# A nanobody against a PIN domain-containing protein

The target is a PIN domain-containing protein from the Patescibacteria group.

Target sequence: MKITLDSMLFIYLFEADERYLSQVNTLFERVEKGEDEAIISMITPLEVLSAPKLEGSAHLAAFENFFQKTPHLILVPVNWEVMQEAAKLRRKYQHLRTPDSIQIATALVGGSERFVTGDVGLSQLSPPPLPISQLEKN

Starting nanobody, numbered sequentially: EVQLVESGGGLVQPGGSLRLSCVGSGRVLLILAMGWYRQAPGQEPEFLARISLAGVIKYADSVKGRFTISRDLAKSTVYLQMDYLKPEDTAVYYCNALLVFQSEPAWGQGTQVTVSS

Co-folded model of the target and the binder:
């Protein structure tokens, strides 16, 4: 299955967040095995790598390697097609913020079958622009 | 594939200190978290401390203020500084590591800590 994962899933993984870790690690395991293909916007590593606490080379390098070397993790630039789709989403869902519009647009342009998020607001878009799965707390 | 080796255990007097080390080696998947547990004979294993890749630390209430977890990411090593040791701290101490893409943590063989009066 082609899926898109929102930036918080990477943060939950890297923090070993007990609320979501089992779910998130299972999703990444499926991607690594090739059972799913993850279509990811380039703004995802931007958001994850921008955390000020990452100032310190060993942490940053580990996160960069994860994005660059995980098999079946496909990074998609914010190109003209993604931008056009994000703009359409913002016209249709007026409360949709720009980073979220780019994430969802990347899913649509990349042909993802599902968007996985921890954000209740995104899971409540109506009508949904594609199937959206919300993470559940353990 | 990953091997965890604890060291630094031994015999210490009450009130003393020990520093445990746990070194990961072998095939290197990304380590999401490393932690420490202990088990005394006839007891259930007890969680002590954990540190995630992002640096999030958790302690068990029973050791907070006396034990300090730290790490060296470049060496795939986690440490447990144990201060003000009591006879009740006598146990085998295990480190574990949660690896990315793995549902089961990897465990070390354990190191004995004995606090004798």
């Amino acid at each position: 299955m082609k899926i898109t994962l929102d930036s918080m899933l990477f943060i939950y993984l890297f923090e070993a967040d007990e609320r979501y870790l089992s779910q998130v690690n299972t999703l990444f395991e499926r991607v690594e095995k090739g059972e799913d293909e993850a279509i990811i916007s380039m703004i995802t590593p931007l958001e994850v790598l921008s955390a000020p606490k990452l100032e310190g080379s060993a942490h940053l390098a580990a996160f960069e390697n994860f994005f660059q070397k995980t098999p079946h993790l496909i990074l998609v630039p914010v190109n003209w097609e993604v931008m056009q789709e994000a703009a359409k989403l913002r016209r249709k869902y007026q409360h949709l913020r720009t980073p979220d519009s780019i994430q969802i647009a990347t899913a649509l342009v990349g042909g993802s079958e599902r968007f996985v998020t921890g954000d209740v607001g995104l899971s409540q878009l109506s009508p949904p622009p594609l199937p959206i799965s919300q993470l559940e707390k353990n | 594939e990953v091997q965890l080796v604890e060291s630094g255990g031994g015999l210490v007097q009450p009130g003393g200190s020990l520093r445990l080390s746990c070194v990961g080696s072998g095939r290197v998947l990304l380590i999401l978290a490393m932690g420490w547990y202990r088990q005394a004979p006839g007891q259930e294993p007890e969680f002590l401390a954990r540190i995630s890749l992002a640096g999030v630390i958790k302690y068990a209430d029973s050791v907070k203020g006396r034990f300090t977890i730290s790490r060296d990411l470049a060496k795939s090593t986690v440490y447990l500084q144990m201060d003000y040791l009591k006879p009740e701290d006598t146990a085998v101490y295990y480190c574990n590591a949660l690896l990315v893409f793995q549902s089961e943590p990897a465990w070390g063989q354990g190191t004995q800590v004995t606090v004798s009066s």

All structures and binding outcomes here are predicted, not measured.

## V100I

The binder's Val100, in CDR3, only grazes the target's Leu13, Asn25 and Phe66. The V100I variant shows essentially unchanged predicted binding. Isoleucine rests against Leu13 and Phe66, and binder Leu99 gains a backbone hydrogen bond to Asn25, but contacts with target Phe14 and His59 are lost. Gains and losses may cancel, and the starting design remains the baseline.

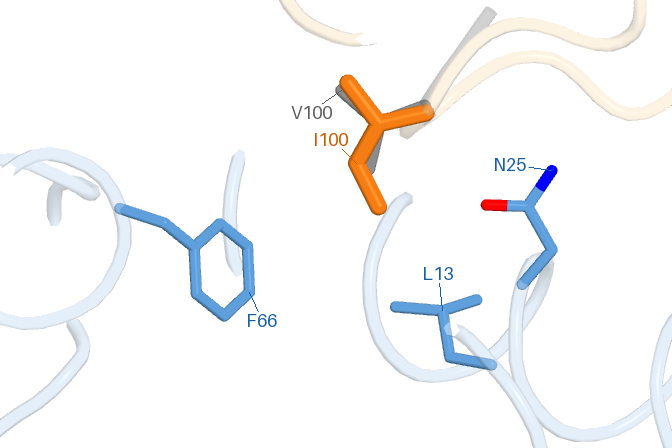
V100I near target Leu13, Asn25 and Phe66, with the old side chain gray, the new one orange and the target's residues blue. Dashes in these pictures mark polar contacts in a single prediction; the text counts only contacts that most of the models share.

## V100H

This candidate gives histidine the same lightly contacting position. Next to the baseline, it is predicted to bind worse, and no reliable arrangement of the complex emerges. A polar ring probably suits target Leu13 and Phe66 less well than either aliphatic side chain. Valine stays.

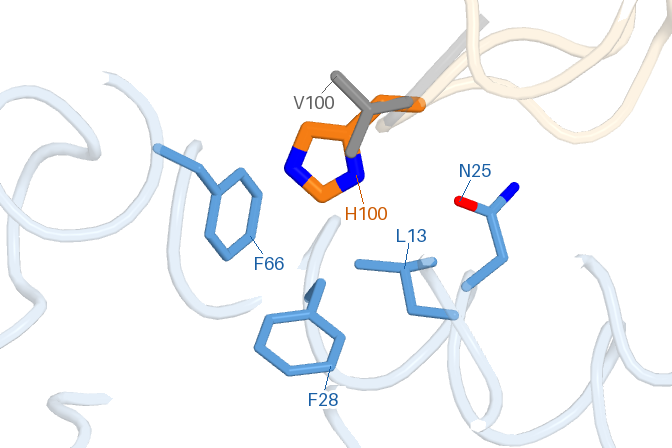
V100H with target Leu13, Asn25, Phe28 and Phe66.

## L32S

The binder's Leu32, in CDR1, lies against target Leu13. With L32S applied, predicted binding drops sharply and the nanobody's placement becomes uncertain. Serine is probably too short and polar to cover this hydrophobic spot, so leucine is kept.

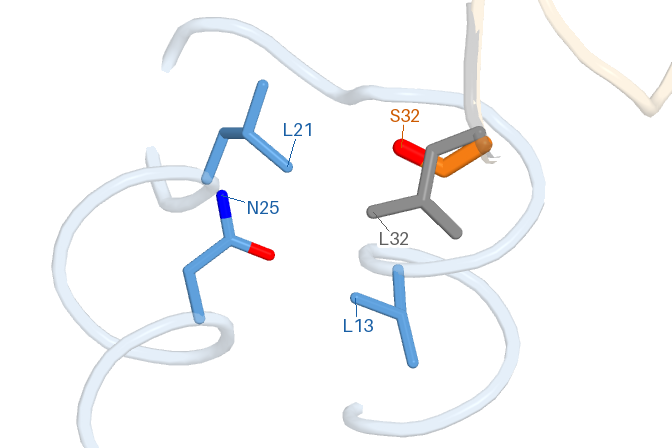
L32S with target Leu13, Leu21 and Asn25.

## E104P

Glu104, in the binder's CDR3, makes no consistent contact with the target. The E104P variant shows poorer predicted binding, with no dependable binding geometry, and is dropped. Contacts do not explain this, though proline may restrict the loop's shape.

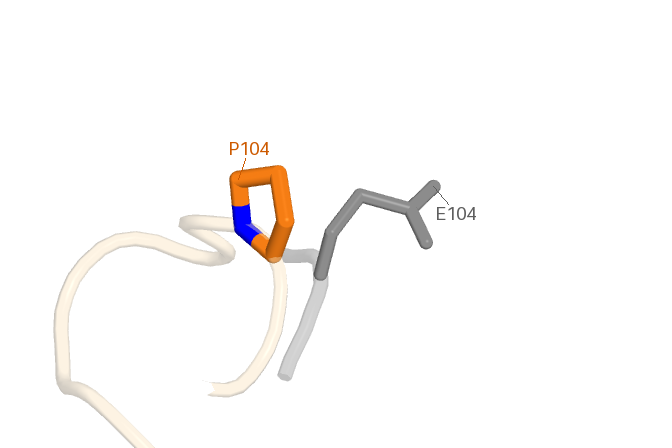
E104P, with no target residue close enough to draw.

## S52N

The binder's Ser52, in CDR2, sits against target Glu15 and hydrogen-bonds to its backbone. Compared with the baseline, S52N is expected to bind far worse, and its position on the target is unresolved. Asparagine can also form hydrogen bonds, but may be too large so near the target's main chain. Serine stays.

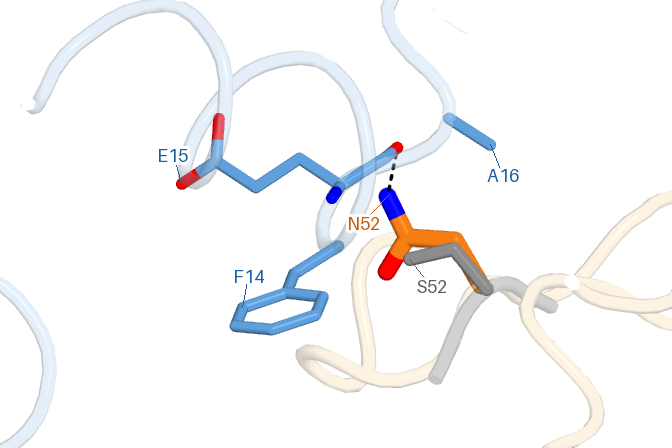
S52N with target Phe14, Glu15 and Ala16.

## L98W

Leu98, in the binder's CDR3, touches target Leu21. When it becomes tryptophan, predicted binding stays about flat. The ring keeps that contact and binder Leu99 hydrogen-bonds to Asn25, while contacts with target Phe66 and Ala58 disappear. The site seems to tolerate bulk without rewarding it, and the baseline stands.

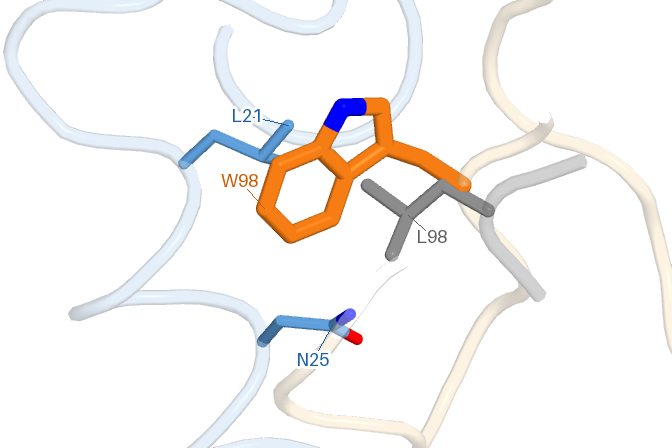
L98W with target Leu21 and Asn25.

## F101I

The binder's Phe101, in CDR3, nestles among target Phe28, Glu29, Glu32, Phe66 and Thr70, and its backbone hydrogen-bonds to Asn25. The F101I variant shows much poorer predicted binding and cannot be placed with confidence. Isoleucine is hydrophobic too, but its branched shape probably cannot replace a flat ring beside two target phenylalanines. The substitution is discarded.

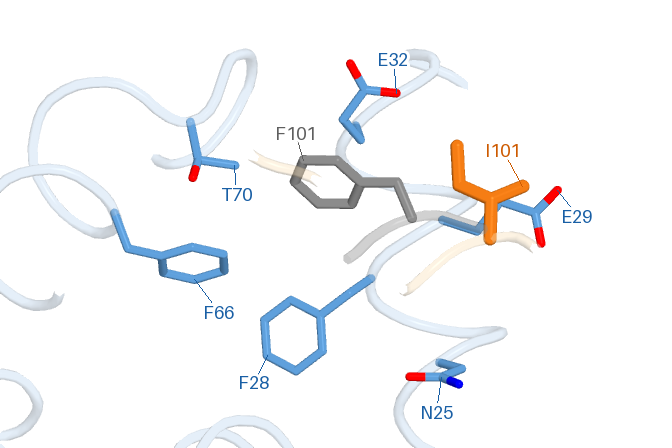
F101I with target Asn25, Phe28, Glu29, Glu32, Phe66 and Thr70.

## L53P

Leu53, in the binder's CDR2, leans on target Phe63. Against the baseline, L53P is predicted to bind far worse, with no trustworthy model of the complex. Proline removes leucine's reach and may distort a turn whose neighboring residues hydrogen-bond to the target's backbone. Leucine is retained.

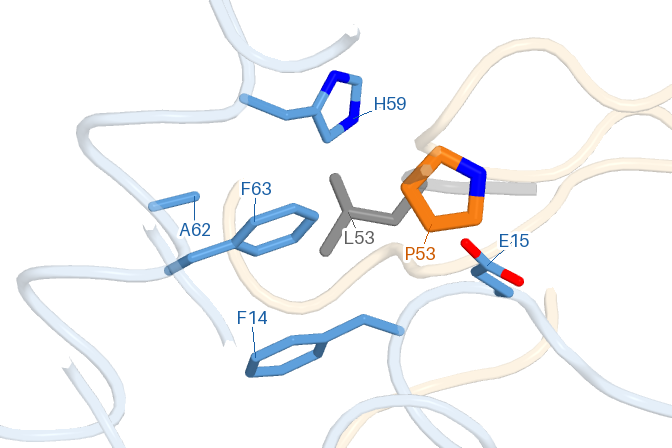
L53P with target Phe14, Glu15, His59, Ala62 and Phe63.

## L29E

The binder's Leu29, in CDR1, has no lasting contact with the target. With L29E applied, predicted binding rises sharply, and this candidate becomes the baseline.

The glutamate makes no steady contact either. Elsewhere, binder Ser52 adds a hydrogen bond to the backbone of target Phe14, and Leu99 bonds through its backbone to Asn25. Binder Leu30 and Leu98 lose touch with Phe66 and Leu21, respectively. The effect appears indirect, perhaps through a resettling of CDR1. The Leu99 bond alone is an unlikely explanation, since it also appears with V100I and L98W.

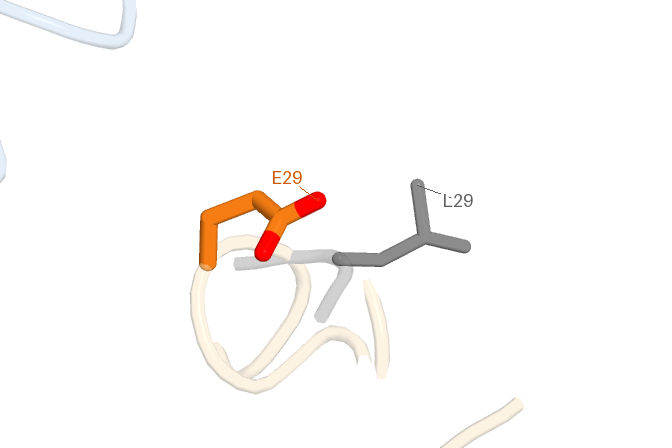
L29E, with no target residue near enough to show.

## Q102T

Gln102, in the binder's CDR3, hydrogen-bonds through its backbone to target Asn25. The Q102T variant shows better predicted binding and joins L29E in the baseline. The backbone bond persists, and binder Leu53 gains a contact with target Ala62. Threonine adds no contact of its own, but its β-branched side chain may steady the loop.

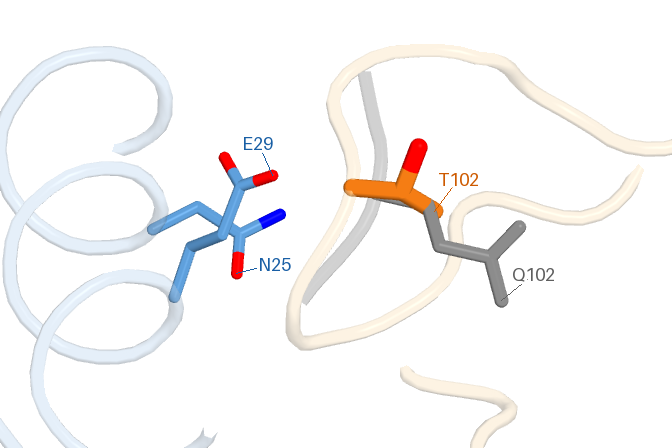
Q102T with target Asn25 and Glu29.

## F101Y

This substitution adds a hydroxyl to binder Phe101, the ring lodged among target Phe28, Glu29, Glu32, Phe66 and Thr70. Next to the baseline, F101Y is modelled to bind about equally well. Tyrosine gains a hydrogen bond to Thr70 and loses the Phe66 contact, keeping the others. Taken with F101I, this suggests that the aromatic ring is what matters. Phenylalanine stays.

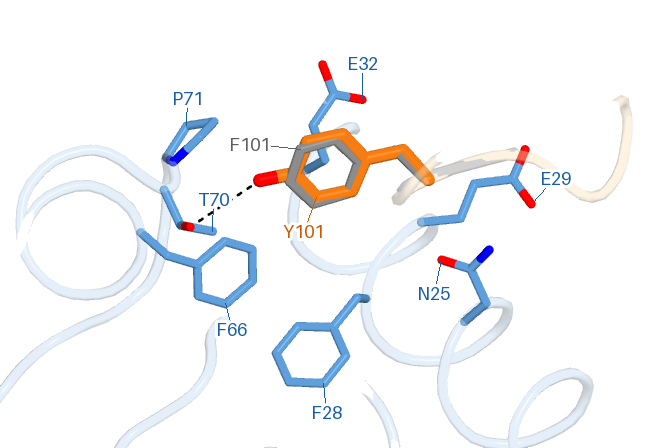
F101Y with target Asn25, Phe28, Glu29, Glu32, Phe66, Thr70 and Pro71.

## S52I

The binder's Ser52 now hydrogen-bonds to the backbones of both target Phe14 and Glu15. If it becomes isoleucine, predicted binding falls steeply and no convincing complex forms. Isoleucine lacks the hydroxyl and, like asparagine, is larger than serine. Both results point to a tight space, and serine is kept.

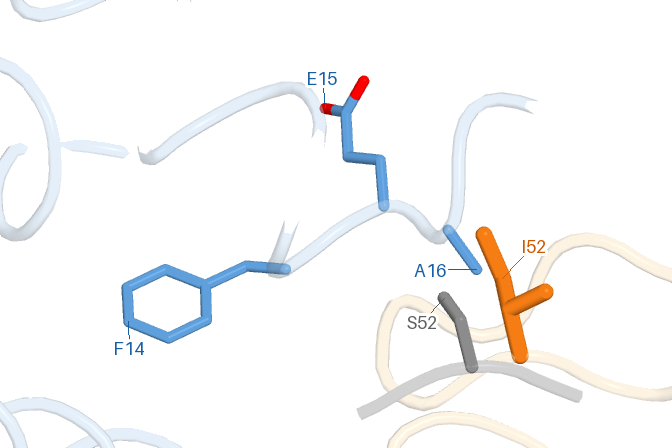
S52I with target Phe14, Glu15 and Ala16.

## L30R

The binder's Leu30, in CDR1, has had no steady target contact since L29E. The L30R variant shows much better predicted binding and becomes the baseline.

Arg30 forms a salt bridge with target Glu32. The binder's framework Arg71 also leaves target His59 to pair with Glu55, while binder Leu53 loses its Ala62 contact. A long, positive side chain suits this acidic surface, and the two new salt bridges plausibly account for the gain.

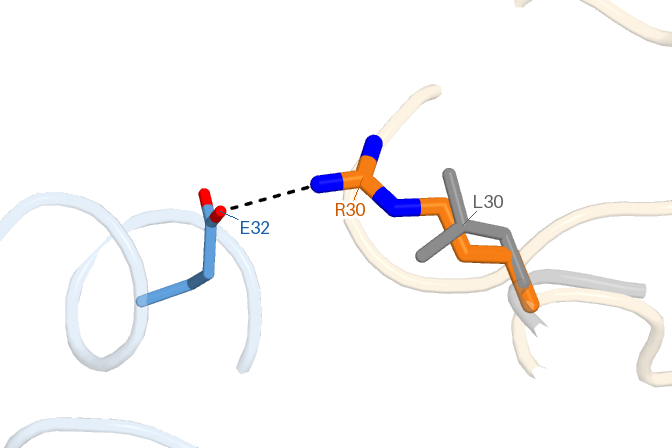
L30R with target Glu32.

## R30Y

Tyrosine here replaces binder Arg30, the partner of target Glu32. Relative to the baseline, R30Y is predicted to bind far worse. The ring only brushes Glu32, the Arg71 bridge to Glu55 disappears, and binder Leu53 no longer rests on Phe14. A new contact between binder Leu73 and target Ala58 does not compensate. Bulk apparently cannot stand in for charge, so arginine stays.

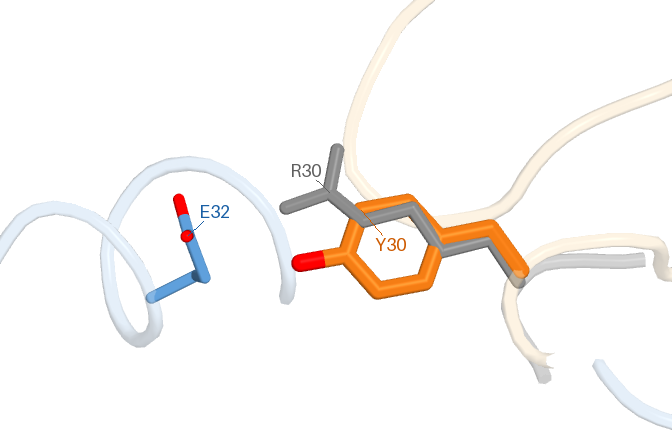
R30Y with target Glu32.

## R30S

This candidate puts serine in place of binder Arg30, which pairs with target Glu32. With R30S applied, predicted binding goes down sharply. Serine makes no stable contact, the Arg71 bridge to Glu55 is again lost, and so is a backbone hydrogen bond between binder Leu53 and target Phe14. Leucine, tyrosine and serine all trail arginine, suggesting a need for positive charge with reach. The baseline is unchanged.

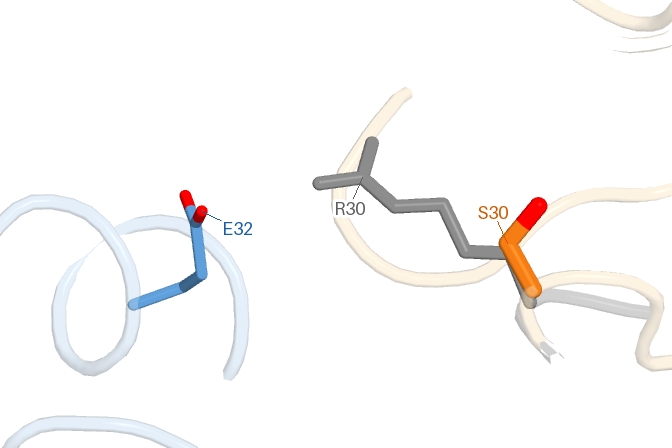
R30S with target Glu32.

## The resulting design

The best design carries L29E+L30R+Q102T. It is predicted to bind far better than the starting nanobody, and its interface is modelled with confidence.

Final sequence: EVQLVESGGGLVQPGGSLRLSCVGSGRVERILAMGWYRQAPGQEPEFLARISLAGVIKYADSVKGRFTISRDLAKSTVYLQMDYLKPEDTAVYYCNALLVFTSEPAWGQGTQVTVSS

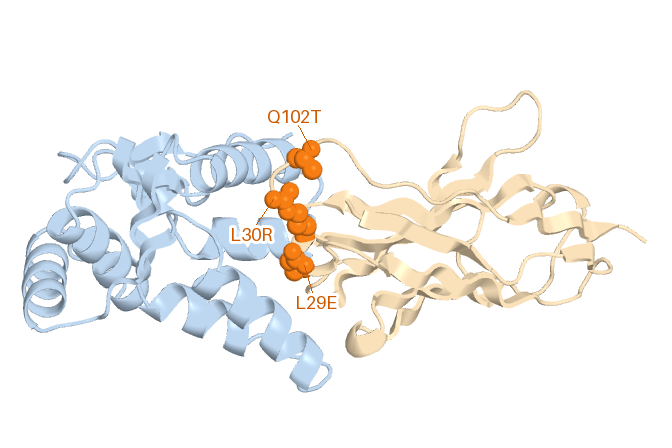
The final complex, with the target pale blue, the binder pale orange and the side chains that differ from the start as orange spheres.

## What this target wants from a binder

The predictions favor positive charges facing the target's glutamates, with binder Arg30 paired to Glu32. Binder Arg71 meets Glu55, and Arg50 and Lys58 meet Glu18, although these three positions were not varied.

They also favor hydrophobic cover: an aromatic ring at binder position 101 beside target Phe28, leucine at 32 against Leu13, leucine at 53 against Phe14 and Phe63, and valine or isoleucine at 100 against Leu13 and Phe66. Hydrogen bonds complete the interface, with a small serine at 52 meeting the backbone of target Phe14 and Glu15, and the CDR3 backbone meeting Asn25. Glutamate at binder position 29 and threonine at 102 appear to help indirectly.

The changes to avoid, by these predictions, are larger side chains at 52, serine at 32, histidine at 100, loss of the ring at 101, loss of the charge at 30, and proline at 53 or 104. Extra bulk at 98 or 100 brings no expected benefit.